# A nanobody interface on a DUF4426 domain

The surface that the binder covers is a patchwork of strands, loops and a short helical segment on a DUF4426 domain-containing protein from Betaproteobacteria. The binder is a 115-residue nanobody (VHH), with three variable loops, CDR1 to CDR3, on a supporting framework. All structures and binding outcomes described here are computed, not measured.

Target sequence: MPRLISRSLALLALFALATSAPAAGNLAPQTSSQSSVTVKVTPQSLAGAEWAFELVFDTHTQDLKDEPLNSAVLVVDGGAPSAATDWKGDAPGGHHRKGVLRFKAPPGSAANVELRLKRPAESAPRVFRWQLR

Starting nanobody: QVQLQESGGGLVQAGGSLRLSCAVSGITVRLYLMYWYRQAPGKQRELVAIINLNGRTSYADSAKGRFTISRDNTKNTVYLQMDNLKPEDTAVYYCNALGFRGEYWGQGTQVTVSS

In silico complex, binder last:
Amino acid sequence: MPRLISRSLALLALFALATSAPAAGNLAPQTSSQSSVTVKVTPQSLAGAEWAFELVFDTHTQDLKDEPLNSAVLVVDGGAPSAATDWKGDAPGGHHRKGVLRFKAPPGSAANVELRLKRPAESAPRVFRWQLR
Amino acid sequence: QVQLQESGGGLVQAGGSLRLSCAVSGITVRLYLMYWYRQAPGKQRELVAIINLNGRTSYADSAKGRFTISRDNTKNTVYLQMDNLKPEDTAVYYCNALGFRGEYWGQGTQVTVSS
């Protein structure tokens, strides 16, 4: 009599692998107001090979001469800091400046994102944080 | 323990040159944004120069064309070459590091430019 080989349905269900897009946590703009200058940072894309942040600087009293390409550091999950790779925005000067700052995306998934920006007239950096998971 | 120690300050006549050094221990300068700041008596501390992790540099308007920031990763040291010095450059010059472990300051070195 032939024996039935009962195979459990223990599928190696590759349970739906971490979603192809990371679940966006709170990507809301982060705003820092001090020293008569407001800086708003809005993540535009944190899902591809290149991460992008919109920066908006506003003041009633200062001439905004920041060079964001050279004055920002990105830290993800406490890892090694990264320099920005590109800045496309308003030229230095004036009371309102807007642009997009780009970084290479770090490897792997990200939970905590921190952007640190040192303004030329300020002795302490401004820090912007997002929790993505 | 992180230490940033500036040296190379002193008295110099207008039109002269100085090279400041910032010797760093406890962190690797390659992984930090490195800055020079200065503070004249009675004035706020102001940015002079930046060198980022990729070696790109940026300068305050008052320093452009006269000052050069550089970094030697093998000596873990940052430099500020100051040329064509003016009395207005008289200040205490500070080295500053910003990175993932926070922010560190040196004690400063005095630069005095006589007319």
């Amino acid at each position: 009599m032939p024996r039935l080989i009962s195979r459990s349905l223990a599928l190696l269900a590759l349970f739906a692998l971490a979603t192809s897009a990371p679940a966006a946590g709170n990507l809301a703009p982060q705003t820092s107001s001090q020293s008569s200058v407001t800086v708003k940072v809005t993540p535009q894309s944190l899902a591809g090979a290149e991460w992008a942040f919109e920066l908006v600087f506003d003041t009633h009293t200062q001439d905004l001469k920041d060079e964001p390409l050279n004055s920002a550091v990105l830290v993800v999950d406490g890892g090694a800091p990264s320099a920005a790779t590109d800045w496309k925005g308003d030229a230095p000067g004036g009371h309102h400046r807007k642009g997009v700052l780009r970084f290479k995306a770090p490897p792997g998934s990200a939970a905590n994102v921190e952007l640190r920006l040192k303004r030329p007239a300020e002795s302490a950096p401004r820090v912007f944080r997002w929790q993505l998971r | 323990q992180v230490q940033l120690q500036e040296s190379g300050g002193g008295l110099v006549q207008a039109g002269g040159s100085l090279r400041l050094s910032c010797a760093v221990s406890g962190i690797t300068v390659r992984l930090y944004l490195m800055y020079w700041y200065r503070q004249a008596p009675g004035k706020q501390r102001e940015l002079v120069a930046i060198i980022n992790l990729n070696g790109r540099t940026s300068y305050a308007d008052s320093a452009k064309g006269r000052f050069t920031i550089s970094r030697d990763n093998t000596k873990n040291t940052v430099y500020l070459q100051m040329d064509n010095l003016k009395p207005e450059d008289t200040a205490v010059y500070y080295c500053n590091a910003l990175g993932f472990r926070g922010e560190y300051w040196g004690q400063g070195t005095q630069v005095t430019v006589s007319s």

Residues are numbered sequentially along each chain, not by an antibody convention. Each variant is built on, and compared with, the best design so far, called the current lead. The first lead is the starting nanobody, which the model cannot place reliably on the target.

## Side chains of CDR2 and CDR3

Predicted affinity after mutating E to K at position 103 stands below that of the current lead. The mutation reverses a charge in CDR3, but neither design has a dependable pose, so no particular contact explains the loss. The binder keeps E103.

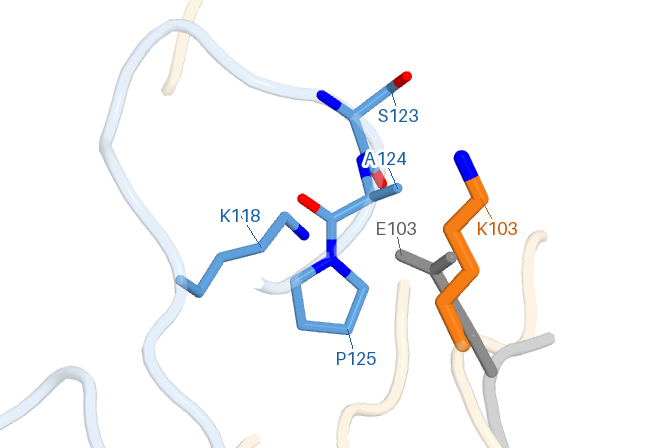
E to K at position 103 near target K118, S123, A124 and P125, with the old side chain gray, the new one orange and target residues blue. The close-ups each come from a single predicted structure, whose polar contacts are dashed; the text follows the consensus of the predictions, so the two can differ.

It seems from the model that N to D at position 52 and S to N at position 58, placed together in the current lead, are unfavorable to binding. They give CDR2 a negative charge and a larger polar side chain. The binding geometry remains uncertain, their effects cannot be separated, and neither is kept.

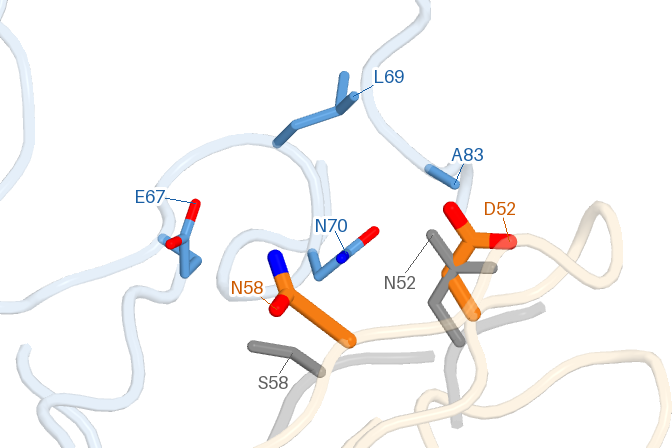
N to D at position 52 and S to N at position 58, with target E67, L69, N70 and A83.

On this prediction, L to E at position 53 would make binding weaker. A hydrophobic CDR2 side chain becomes a carboxylate, which is costly to bury, although without a reliable pose that explanation is conjecture. The leucine stays.

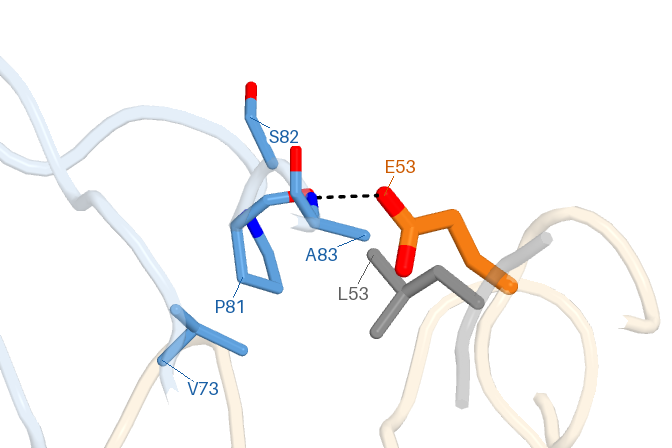
L to E at position 53, with target V73, P81, S82 and A83.

What M to L at position 34 and F to L at position 100 do, in essence, is boost predicted binding. The nanobody now has a credible placement, with its CDR3 residue L100 against target P81. Binder L34, in CDR1, has no consistent contact with the target. A smaller side chain may fit better at 100, or position 34 may act indirectly; the pair does not distinguish these possibilities. Both mutations pass into the current lead.

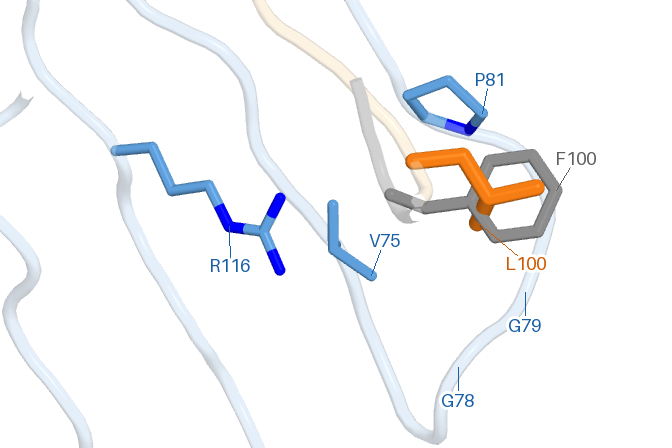
F to L at position 100, with target V75, G78, G79, P81 and R116.

## Around target P81

In the computational screen, L to W at position 53 with R to M at position 101 is predicted to weaken binding greatly. In the current lead, binder L53 rests on target P81, and binder R101 grazes target R116. The variant has no well-defined placement. The bulky indole may not fit beside the proline, though the second mutation could also contribute, and both are discarded.

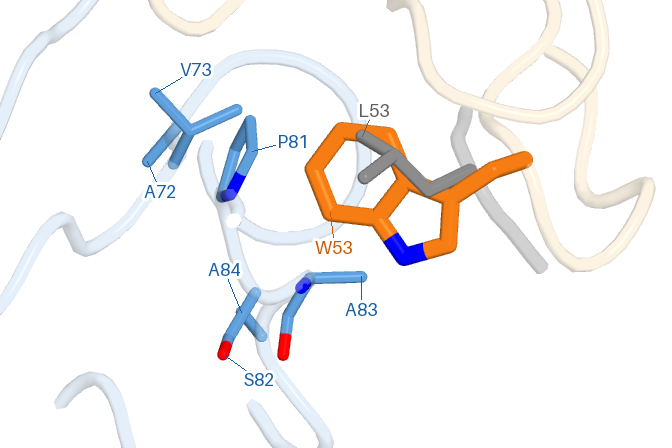
L to W at position 53, with target A72, V73 and P81 to A84.

Were the binder to take on L to K at position 31, the expected result would be a loss of binding. This CDR1 leucine only brushes target P81, yet the pose becomes uncertain with lysine. So faint a contact explains little, although a charge may be unwelcome beside the nonpolar ring. The current lead is unchanged.

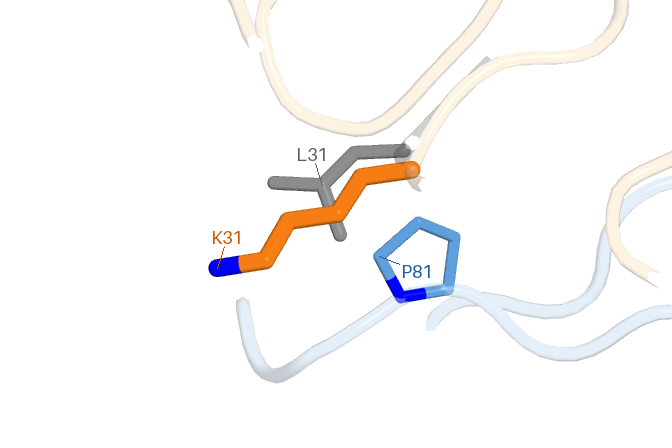
L to K at position 31, with target P81.

Modelled affinity after L to T at position 53 stands far below that of the current lead. The leucine that lies against target P81 gives way to a shorter, partly polar side chain, and the model no longer settles on a pose. Together with the glutamate result, this suggests that the site needs leucine's hydrophobic reach. Leucine is retained.

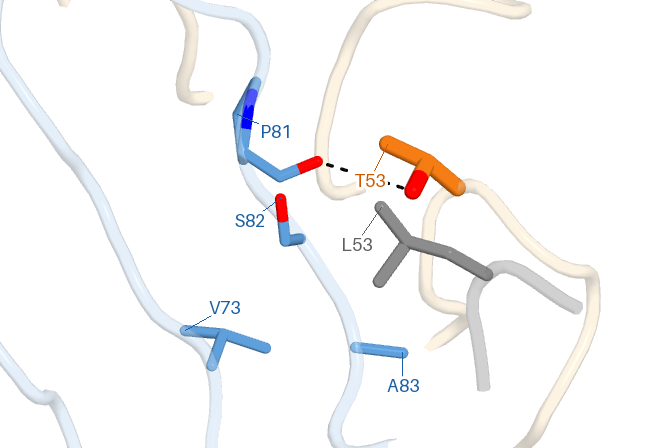
L to T at position 53, with target V73, P81, S82 and A83.

## CDR3 and target R116 and K118

It appears that R to S at position 101 and E to D at position 103, introduced into the current lead, are favorable to predicted binding. Binder R101 lightly touches target R116, whereas the serine has no persistent partner. At 103, either acid forms a salt bridge with target K118 and lies against target P125. Removing a positive charge near an arginine may relieve repulsion, and the shorter acid may hold its bridge with less flexibility, but neither effect is isolated. This variant becomes the current lead.

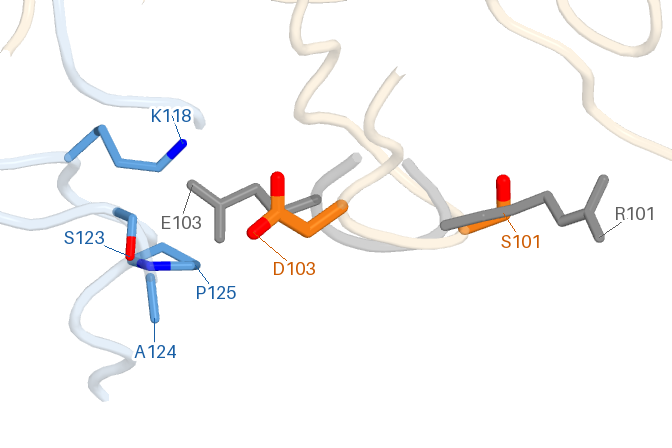
R to S at position 101 and E to D at position 103, with target K118, S123, A124 and P125.

On this prediction, N to R at position 54 with G to S at position 99 would make binding much weaker. Binder N54 skims target A83 and A84, while the backbone of binder G99 hydrogen-bonds to target R116. No trustworthy pose remains after mutation. Arginine may crowd the alanines, or serine may disfavor a loop conformation open to glycine. Neither is carried forward.

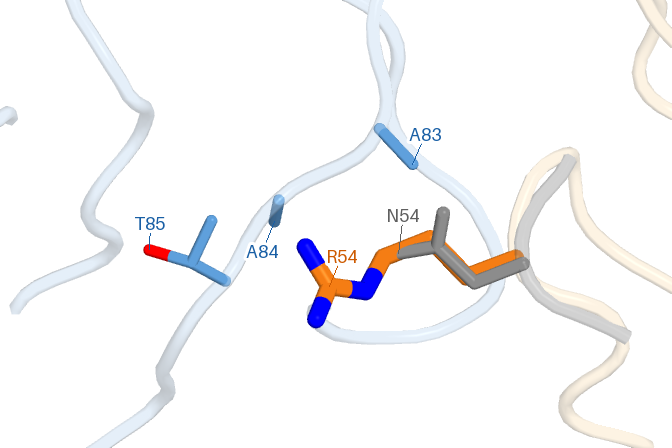
N to R at position 54, with target A83, A84 and T85.

## The helical segment and its surroundings

The basic effect of L to Y at position 33 is to reduce predicted binding sharply. This CDR1 leucine nestles against target S71, A72 and V73, where the helix leads toward a strand. With tyrosine the binder cannot be placed with confidence, plausibly because the long, rigid ring exceeds the available room. The binder keeps L33.

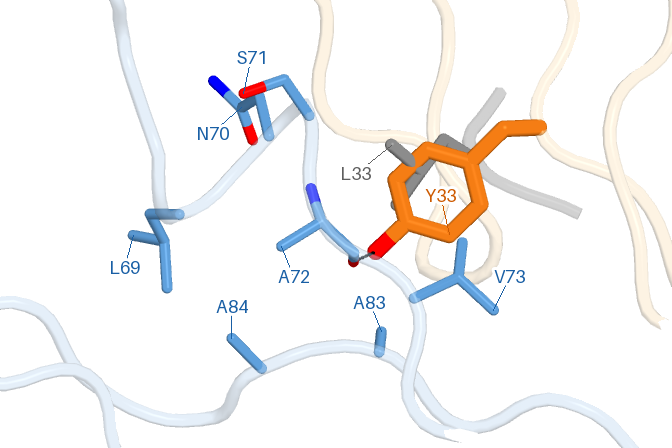
L to Y at position 33, with target L69 to V73, A83 and A84.

In the screen, S to G at position 58 is predicted to weaken binding. The serine hydrogen-bonds to target E67 and sits against target N70, whereas glycine scarcely reaches either. The hydrogen bond from binder N52 to target N70 also disappears. Losing the hydroxyl and loosening the backbone probably weaken the hold of CDR2 here, and serine is retained.

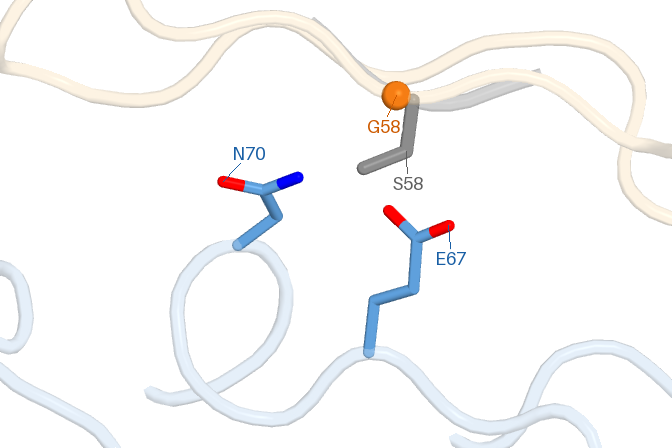
S to G at position 58, with target E67 and N70.

Were the binder to adopt N to Y at position 52 and L to K at position 98, the computed result would be a large loss of binding. Binder N52 hydrogen-bonds to target N70, and binder L98 lies across target R116, K118 and P125. The variant's own pose is unresolved. Lysine would bring positive charge to an already basic patch, and tyrosine might overfill the space by the helix. Either could account for the loss, and both are dropped.

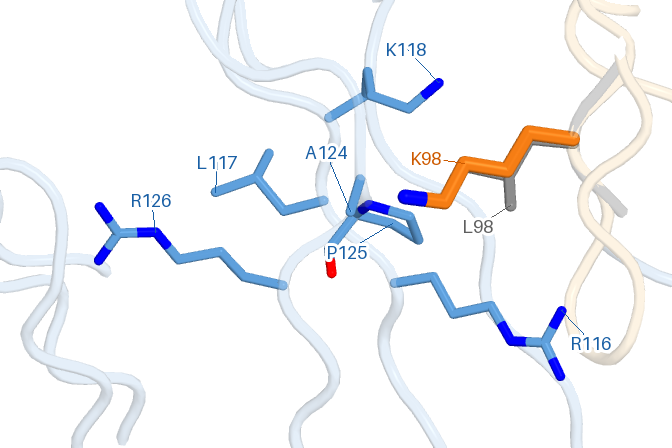
L to K at position 98, with the variant laid onto the earlier design's pose beside target R116 to K118 and A124 to R126.

## Across the face from target N70 to P125

Computed affinity after L to F at position 100 and D to E at position 103 stands far below that of the current lead. Both mutations restore starting residues. Binder L100 contacts target V75, G78 and P81 and makes a backbone hydrogen bond to target R116; phenylalanine keeps only the valine and proline contacts. Binder E103 preserves the salt bridge to target K118 but loses contact with target P125. A new hydrogen bond from binder Y37 to target K118 evidently does not compensate. Since glutamate reaches P125 in an earlier lead, the aromatic ring may be shifting the loop, though the pair cannot establish this. The current lead stands.

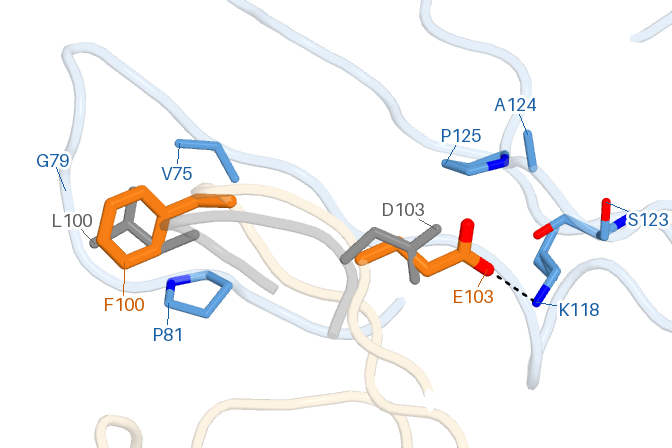
L to F at position 100 and D to E at position 103, with target V75, P81, K118 and P125.

It seems that Y to H at position 35 and L to I at position 100 are, together, largely inconsequential for predicted binding. Histidine leans on target K118 as tyrosine does. Isoleucine keeps the contact with target P81 and the backbone hydrogen bond to target R116, while giving up target V75 and G78. These similar side chains may preserve what matters, or their effects may cancel. The variant does not replace the current lead.

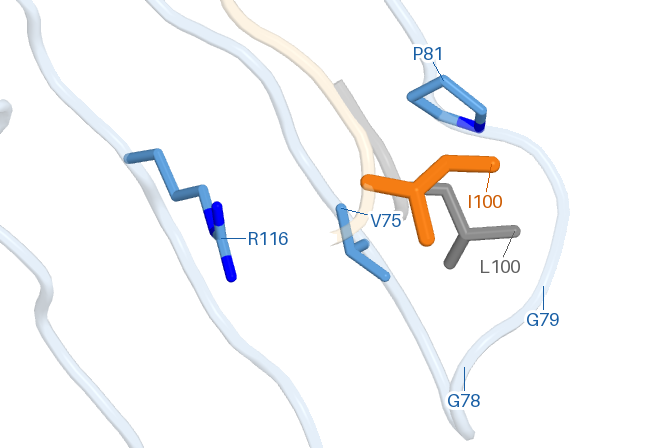
L to I at position 100, with target V75, G78, G79, P81 and R116.

By this prediction, L to Y at position 53 with G to E at position 102 would make binding far weaker. Binder L53 now spans target P81, S82 and A83, and binder G102 just reaches target R116. The variant lacks a reliable pose. Tyrosine may be too bulky for the leucine's site, while glutamate, despite the nearby arginine, may strain CDR3. Both are set aside.

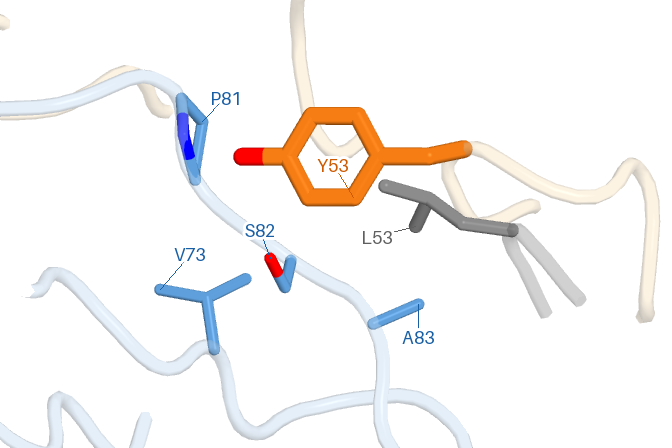
L to Y at position 53, with target V73, P81, S82 and A83.

What N to D at position 52 and R to H at position 56 do is reduce modelled binding substantially. In the current lead, binder N52 hydrogen-bonds to target N70 and binder R56 lies along target L69; the variant's placement is uncertain. Aspartate lacks the amide's hydrogen-bond donor, and histidine lacks arginine's reach. Both variants carrying aspartate at 52 fare worse, but neither tests it alone. The pair is not retained.

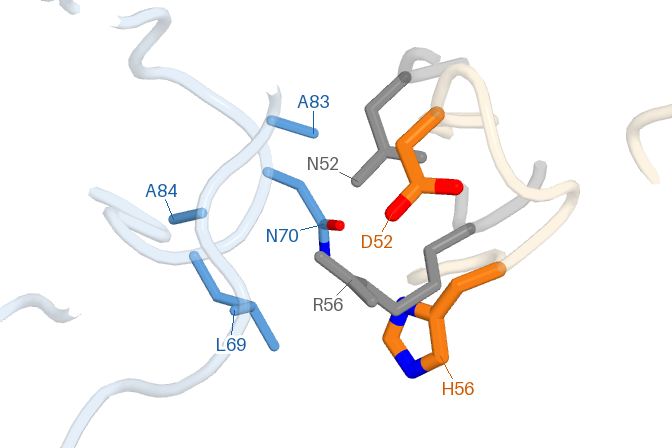
N to D at position 52 and R to H at position 56, with target L69, N70, A83 and A84.

In the screen, Y to M at position 35 is predicted to strengthen binding greatly. Both side chains sit against target K118. Elsewhere, binder L33 loses contact with target A72, and binder N52 loses its hydrogen bond to target N70, so the contacts alone do not explain the gain. Flexible methionine may fit the lysine's aliphatic stem better than a ring does. The mutation is carried forward.

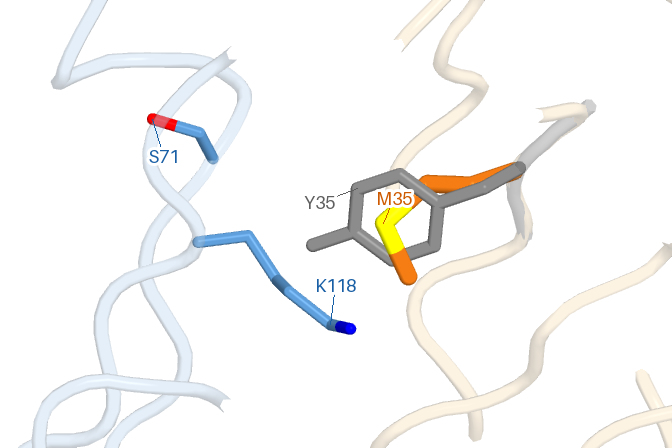
Y to M at position 35, with target S71 and K118.

## The assembled interface

The methionine variant is the best design overall, with a confidently modelled interface and predicted binding far stronger than at the start. It carries M to L at position 34, Y to M at 35, F to L at 100, R to S at 101 and E to D at 103.

Final nanobody: QVQLQESGGGLVQAGGSLRLSCAVSGITVRLYLLMWYRQAPGKQRELVAIINLNGRTSYADSAKGRFTISRDNTKNTVYLQMDNLKPEDTAVYYCNALGLSGDYWGQGTQVTVSS

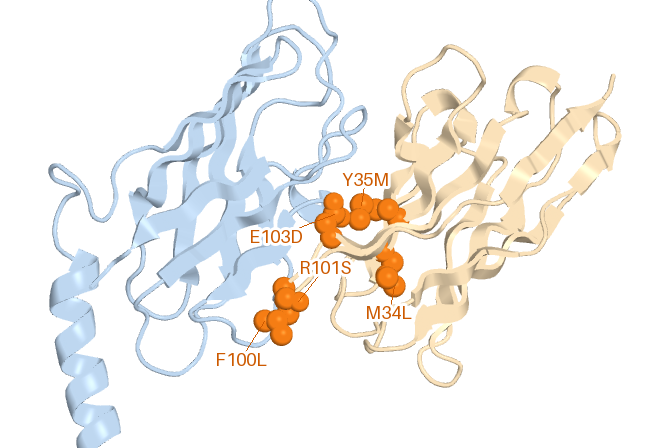
The whole final complex, with the target pale blue, the binder pale orange and side chains that differ from the start as orange spheres.

The predictions favor a binder that surrounds target K118 with both nonpolar and polar partners. Binder L33, M35 and L98 supply the packing, N96 a hydrogen bond and D103 a salt bridge. Around target P81 they favor medium-sized aliphatic side chains: leucine at binder position 53, and leucine or possibly isoleucine at 100. Target R116 is held by the backbone of binder G99 and L100.

At the helix, binder I50 meets target S71, binder R56 meets target L69, and binder N52, T57 and S58 gather at target N70, with serine preferred to glycine at 58. Framework contacts, untested by mutation, complete the interface: binder Y37, L47 and W105 engage target E122, P120 and S123 respectively, and binder D61 forms a salt bridge with target K65.

On the evidence of single mutations, the predictions disfavor glutamate or threonine at binder position 53, tyrosine at 33, and lysine at 31 or 103. Paired mutations argue more tentatively against aromatic rings at 53 and 100, positive charge at 98 or 101, and replacing binder N52 or the glycines at 99 and 102. Overall, they favor moderately sized nonpolar side chains at the packing sites, small polar ones beside target N70, and an acid facing target K118.